The target is the FDX-ACB domain of the chloroplastic phenylalanine–tRNA ligase beta subunit from Phaeodactylum tricornutum: SVYPKIVKDLSFIIKKNIKFDELEKIIYANGTEFLSQINLLDDYKGEFIPEKHTSLCLQLTFQSNKKTLENKEIDRIVKNLKRVLELKVQAILR

The starting binder is a 120-residue nanobody: DVQLVESGGGLVQPGGSLRLSCAASGFTFGIIVMGWFRQAPGKEREFIGSITWIVAVTFYAVSEKGRFTISRDNSKNTLYLQMNSLRPEDTAVYYCAAMAIIGGKFRIYWGQGTLVTVSS

Here is the predicted structure of the unmutated complex.
Amino acid sequence: SVYPKIVKDLSFIIKKNIKFDELEKIIYANGTEFLSQINLLDDYKGEFIPEKHTSLCLQLTFQSNKKTLENKEIDRIVKNLKRVLELKVQAILR
Amino acid sequence: DVQLVESGGGLVQPGGSLRLSCAASGFTFGIIVMGWFRQAPGKEREFIGSITWIVAVTFYAVSEKGRFTISRDNSKNTLYLQMNSLRPEDTAVYYCAAMAIIGGKFRIYWGQGTLVTVSS
């Protein structure tokens, strides 16, 4: 694509038993056709974080083959992703 | 430069109360969790509890018996520990700690500690 990418970071705490494949499926299903890539930037387990939980930092990459994406439309998508993660996997956001 | 400064420690009699504060400065908007730890003489450092910074969800160590309460004031970037019904066994250096995200990576910052002595 010749159109610019938009990159957003997303951080949250979830139970350890949630597999990364499950998270990816949820995020791709709710990220629209514009969501092109999900990368795990870091994870943390240990004190600070409730037992049986992990803290994740993900990088989400958005791009269109047809237009230059606007930040406000991506922000709306990310807001919906946060809501879905809270509902489906009981994510605790920052 | 990132700084965590604890205050409020001192000498207190058994059964007394103290409120510790931890002022955070030099952080960007990357703090995600803050917490309290303590280290008694001759013992390993022990987790007390933590609080998520924006949403204020608290978590306490399993061994915590409900005498300690964690809170925070986002407008002052300050973490608090209210300690009630203090016992000699609570004598320790109390440490504030913060977890932040820097360049997509989690980083933990520690204060220098404040001494709490519980003795008659």

The site on the target combines strand residues S11 to I13, L41 to Y44 and S55 to C57 with two loop segments, E47 to P50 and I92 to R94. Residues are numbered sequentially along each chain, without an antibody numbering scheme. Every structure here is a prediction, and all binding outcomes are inferred from those predictions, never measured.

## Mutant 1: I54→A

Q: Binder I54, in CDR2, rests against target R94. What follows from shortening it to alanine?

A: The substitution is predicted to be tolerated. Alanine still reaches target R94, so the extra bulk seems to add little in this design. The starting sequence is kept.

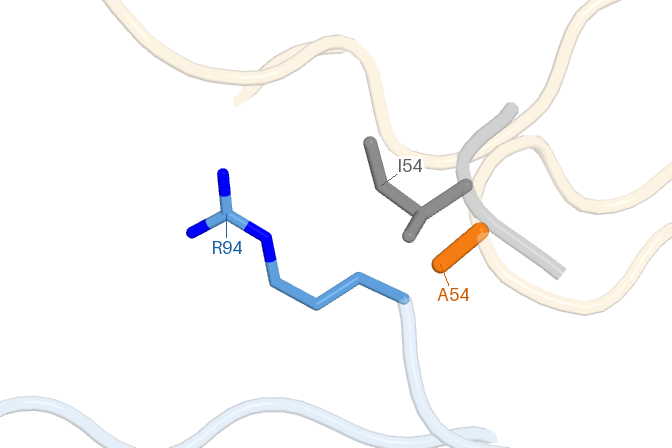
I54→A beside target R94, with the old side chain in gray, the new one in orange and target residues in blue. Only one of the repeated predictions is pictured each time, with dashes for its possible hydrogen bonds; some don't hold up in repeat predictions, and the text doesn't count them.

## Mutant 2: A97→Y

Q: Binder A97, in CDR3, touches target F48. How does a much larger tyrosine fare?

A: Computed binding goes down. Tyrosine touches target F48 and hydrogen-bonds to its backbone, but binder S50 loses its own bond there, and binder V33 and F47 lose contact with that residue. Despite new contacts from binder T52 and W110, the ring probably crowds the pocket.

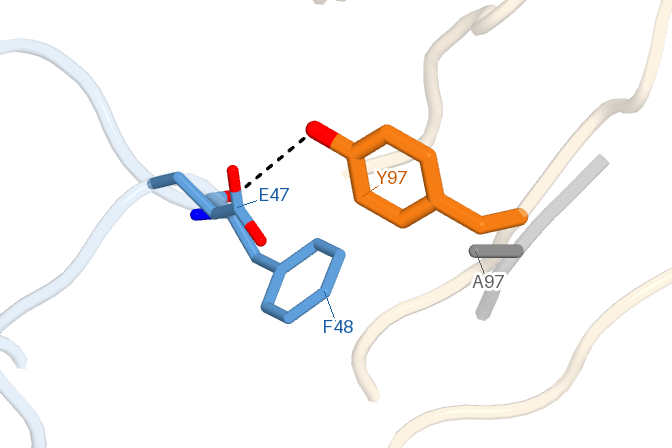
A97→Y with target E47 and F48.

## Mutant 3: F106→N

Q: Binder F106, in CDR3, lies across target D42 to Y44 and S55 to C57, and its backbone hydrogen-bonds to D42. What does asparagine do here?

A: This mutant is predicted to bind worse. Asparagine keeps the backbone bond and adds hydrogen bonds to target D42 and S55, but its packing shrinks to Y44. The polar bonds apparently cannot replace a broad aromatic surface.

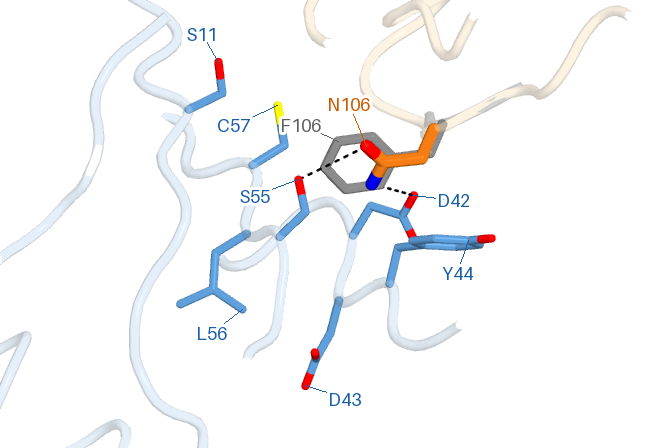
F106→N among target S11, D42 to Y44 and S55 to C57.

## Mutant 4: I108→T

Q: In CDR3, binder I108 sits against target Y44 and F48. What is the effect of a smaller, more polar threonine?

A: The predicted effect is negative. Threonine retains target F48 but loses Y44, suggesting that this position needs enough hydrophobic bulk to span both rings.

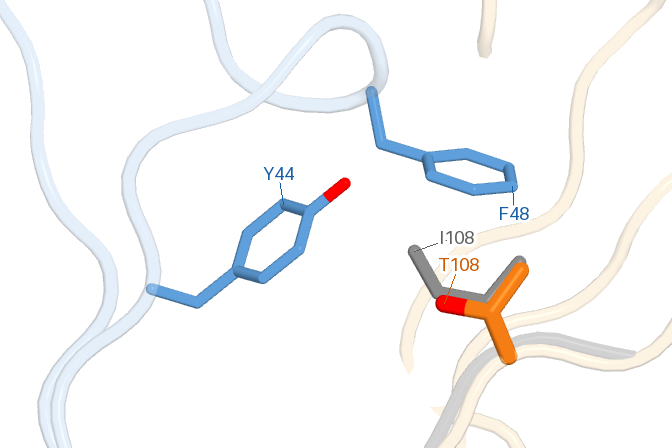
I108→T next to target Y44 and F48.

## Mutant 5: F29→D

Q: Binder F29, in CDR1, has no consistent contact with the target. Does changing it to aspartate matter?

A: Computed binding goes up, and F29→D is carried forward. The backbones of binder D29 and I31 both gain hydrogen bonds to target R94. Aspartate may help CDR1 settle beside the positively charged arginine.

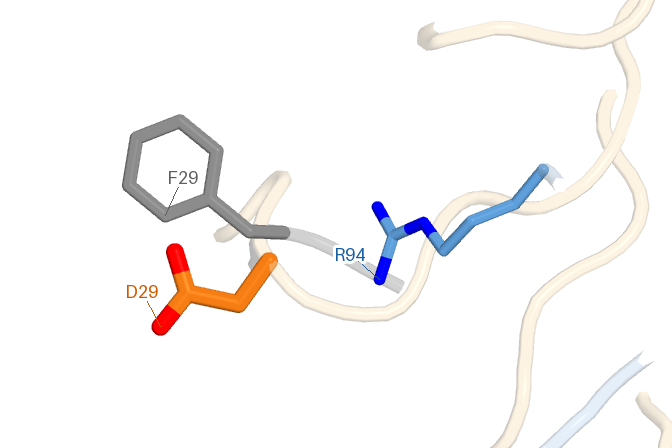
F29→D near target R94.

## Mutant 6: G30→S

Q: The next CDR1 residue, binder G30, only grazes target R94. What happens with serine?

A: Serine is predicted to be advantageous and joins the best design so far. Its own contact remains marginal, but binder D29 now forms a salt bridge with target R94. The benefit may be indirect, since serine leaves a loop less flexible than glycine does.

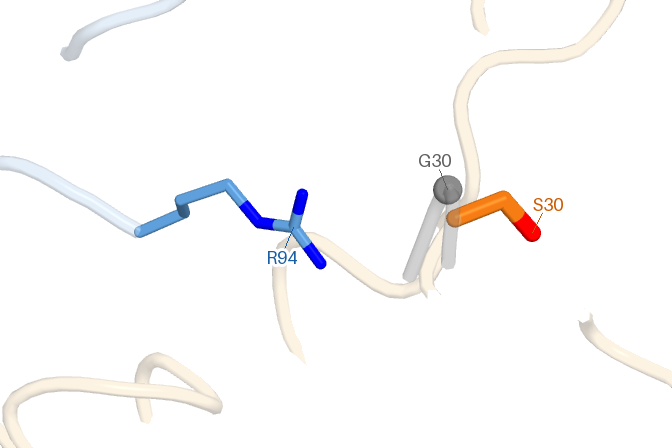
G30→S with target R94.

## Mutant 7: T52→W

Q: Binder T52, in CDR2, leans on target R94. How does tryptophan compare?

A: It is predicted to be severely damaging. The ring contacts target I13 and I92 instead, while R94 loses its salt bridge to binder D29 and its hydrogen bonds to the backbones of binder I31 and V55. The added bulk likely disrupts the network around the arginine.

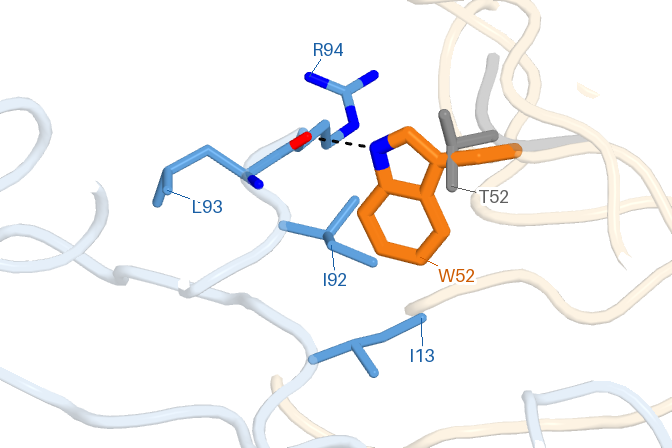
T52→W amid target I13, I92, L93 and R94.

## Mutant 8: I101→V

Q: Binder I101, in CDR3, contacts target C57. What comes of trimming it by one carbon to valine?

A: Computed binding is essentially unchanged, and isoleucine stays. Valine only brushes target C57, so close packing here seems to contribute little.

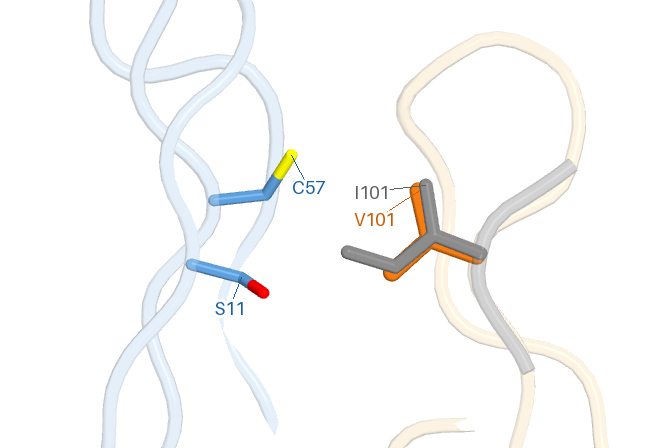
I101→V beside target S11 and C57.

## Mutant 9: S50→I

Q: Binder S50, in CDR2, touches target F48 and hydrogen-bonds to its backbone. What does hydrophobic isoleucine do in its place?

A: The mutant is predicted to bind far worse. Isoleucine contacts target F48 and P50, but the hydrogen bond disappears and binder F47 parts from target E47 and F48. Both the missing hydroxyl and the extra volume probably count against it.

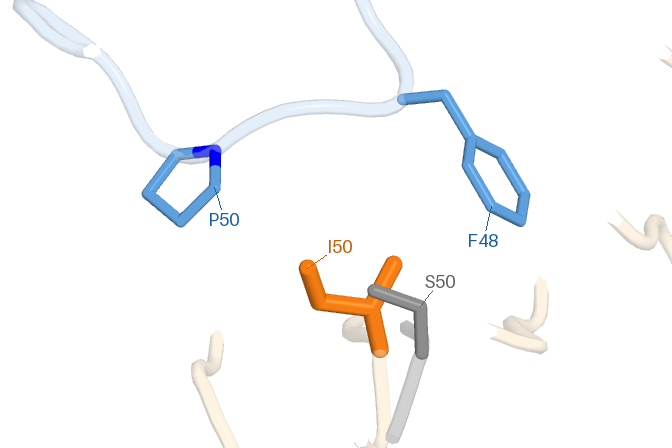
S50→I with target F48 and P50.

## Mutant 10: F106→S

Q: Binder F106 still covers the target strands carrying D42 to Y44 and S55 to C57. How does serine perform there?

A: The predicted effect is strongly negative. Serine hydrogen-bonds to target D42 and touches Y44, but the backbone bond and remaining packing vanish. Binder D29, I31 and T52 also lose interactions with target R94, hinting that the ring helps position the whole nanobody.

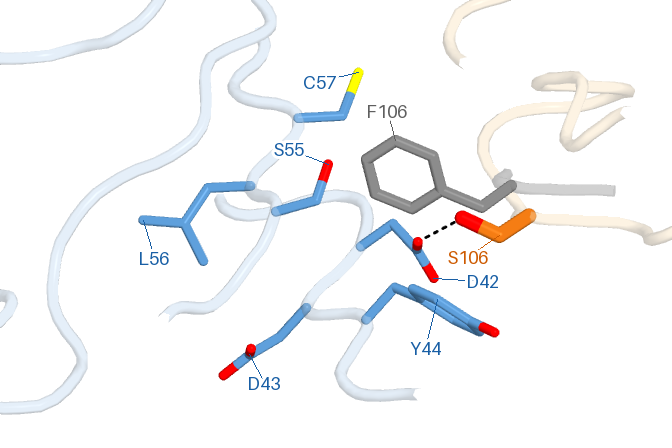
F106→S against target D42 to Y44 and S55 to C57.

## Mutant 11: I54→A

Q: Binder I54 rests on target R94 in a design that now carries binder D29 and S30. What does alanine do in this setting?

A: Computed binding drops sharply, unlike in mutant 1. Alanine still touches target R94, but that arginine loses its salt bridge to binder D29 and its bond to binder I31. Farther away, binder F47 loses target F48, while binder R45 and M99 gain target E47 and I49, respectively. Bulk at position 54 may support the newer CDR1 arrangement.

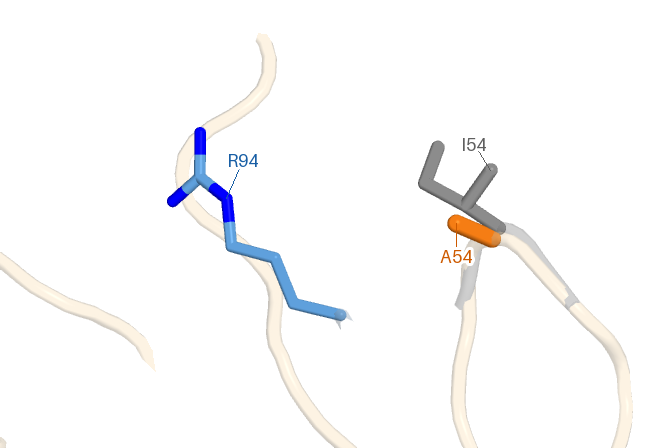
I54→A alongside target R94.

## Mutant 12: S50→K

Q: Binder S50 bonds to the backbone of target F48. What if it becomes a long, positively charged lysine?

A: Lysine is computed to be highly unfavorable. The complex cannot be modelled reliably, so no contacts explain the result, though a charged side chain plausibly fits poorly in this tight space.

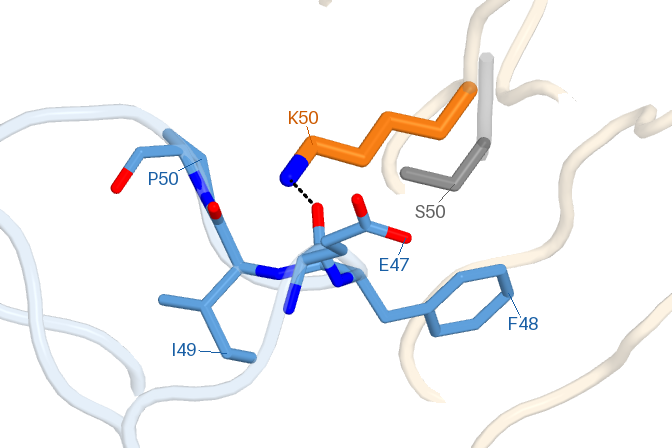
S50→K with target E47 to P50.

## Mutant 13: G35→L

Q: Binder G35, at the end of CDR1, lies just within reach of target F48. How does leucine fare?

A: The substitution is predicted to be very damaging. No trustworthy binding arrangement emerges. One possibility is that glycine leaves room for the target's ring and leucine takes that room away.

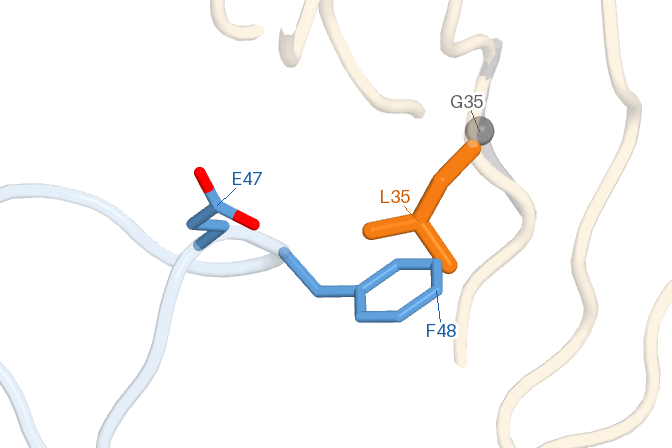
G35→L laid onto the earlier design's pose, with target E47 and F48.

## Mutant 14: I32→F

Q: Binder I32, in CDR1, contacts target R94. What is the effect of phenylalanine?

A: This mutant is predicted to bind better and becomes the best design so far. The ring keeps target R94 and extends to S11, F12, I13 and S55. Binder D29 loses its salt bridge, but the wider packing appears to outweigh that loss.

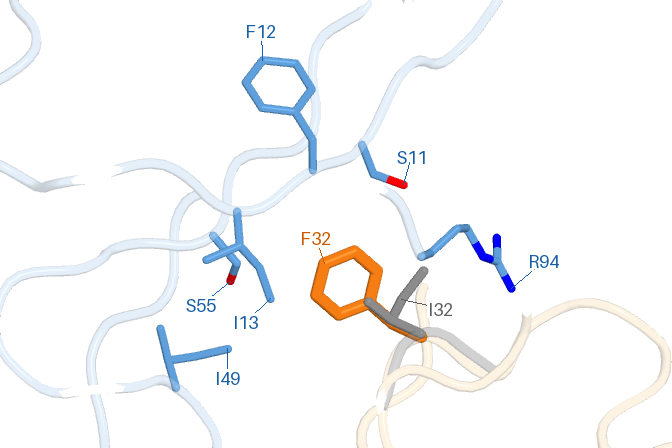
I32→F among target S11 to I13, I49, S55 and R94.

## Mutant 15: I54→V

Q: With binder F32 in place, binder I54 still meets target R94. How does valine compare?

A: The predicted effect is neutral, and isoleucine is retained. Valine keeps the contact with target R94, and its branched side chain may supply the support that alanine lacks in mutant 11.

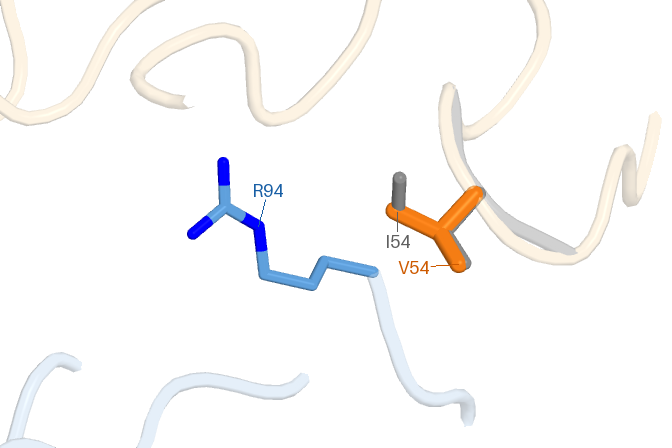
I54→V beside target R94.

## Mutant 16: I108→F

Q: Binder I108 spans target Y44 and F48. What happens when it becomes aromatic too?

A: Phenylalanine is predicted to be tolerated, with no clear gain, so isoleucine stays. Both target rings remain in contact, consistent with a need for hydrophobic reach. Elsewhere, gains and losses may cancel: binder F32, for example, gains target L93 but loses S11 and S55.

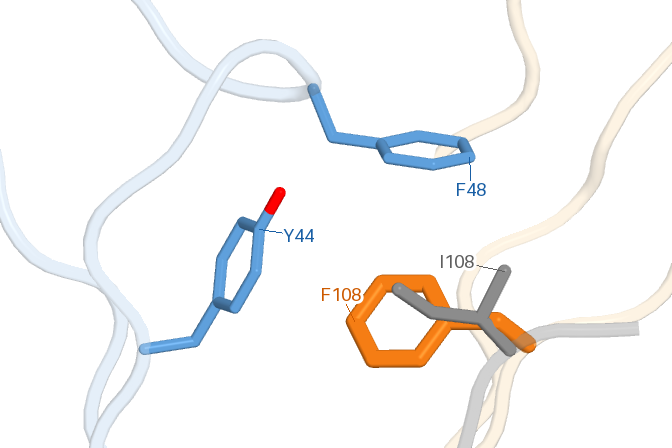
I108→F with target Y44 and F48.

## Mutant 17: G104→E

Q: Binder G104, in CDR3, skims target L41, D42 and C57. What does glutamate bring?

A: It is computed to be unfavorable. Glutamate lies against target L41 but places its negative charge near target D9, and repulsion is the likely cost.

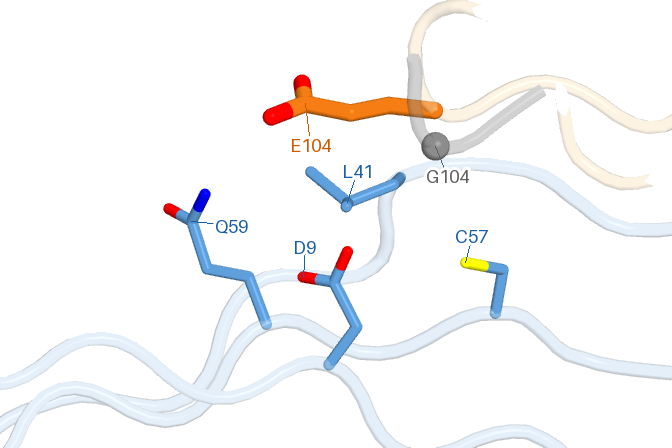
G104→E near target D9, L41, C57 and Q59.

## Mutant 18: S50→V

Q: Binder S50 offers its hydroxyl to the backbone of target F48. What results from a compact, nonpolar valine?

A: Computed binding falls. Like isoleucine, valine touches target F48 and P50, forfeits the hydrogen bond and costs binder F47 its contact with target F48. The substitutions here all point toward a need for a small hydrogen-bonding residue.

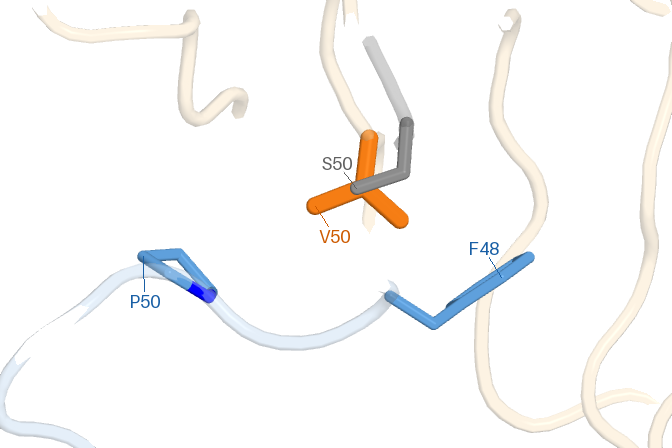
S50→V next to target F48 and P50.

## Mutant 19: I101→V

Q: Binder I101 still touches target C57. What does valine do now that the binder carries F32?

A: Valine is again predicted to be tolerated and is not adopted. It makes only glancing contact with target S11 and C57, while binder D29 regains its salt bridge and binder M99 reaches target F48. These shifts appear to have little net effect.

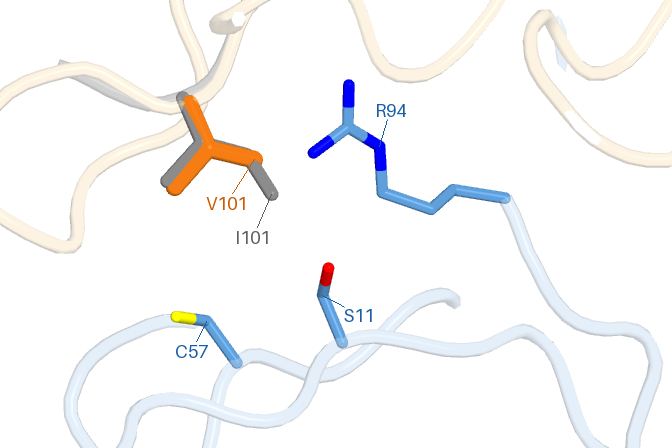
I101→V with target S11, C57 and R94.

## What this target wants from a binder

The best design overall combines F29→D, G30→S and I32→F and is predicted to bind far better than the start, with a confidently modelled interface: DVQLVESGGGLVQPGGSLRLSCAASGFTDSIFVMGWFRQAPGKEREFIGSITWIVAVTFYAVSEKGRFTISRDNSKNTLYLQMNSLRPEDTAVYYCAAMAIIGGKFRIYWGQGTLVTVSS

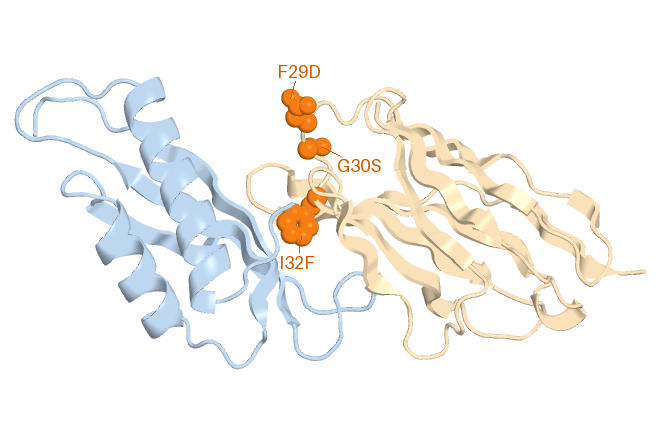
The final complex, with the target in pale blue, the binder in pale orange and side chains that differ from the start as orange spheres.

On the target's strands, the predictions favor broad aromatic packing, supplied by binder F106 and F32. Small polar residues at binder position 106 do poorly even when they form hydrogen bonds. Position 101 accepts isoleucine or valine, while a negative charge at 104, near target D9, is best avoided.

Around target F48, the predictions favor a hydrophobic pocket with room left inside. Binder V33, F37, F47 and I108 line it, and position 108 needs a side chain such as isoleucine or phenylalanine that also reaches target Y44. Binder G35 and A97 are best left small, and binder S50 is best kept for its bond to the target backbone.

Around target R94, the predictions favor binder D29 and S30, backbone hydrogen bonds from binder positions 29, 31 and 55, and isoleucine or valine at 54 once that network is present. The salt bridge seems dispensable. The thing to avoid is bulk that displaces existing bonds, as tryptophan at binder position 52 appears to do.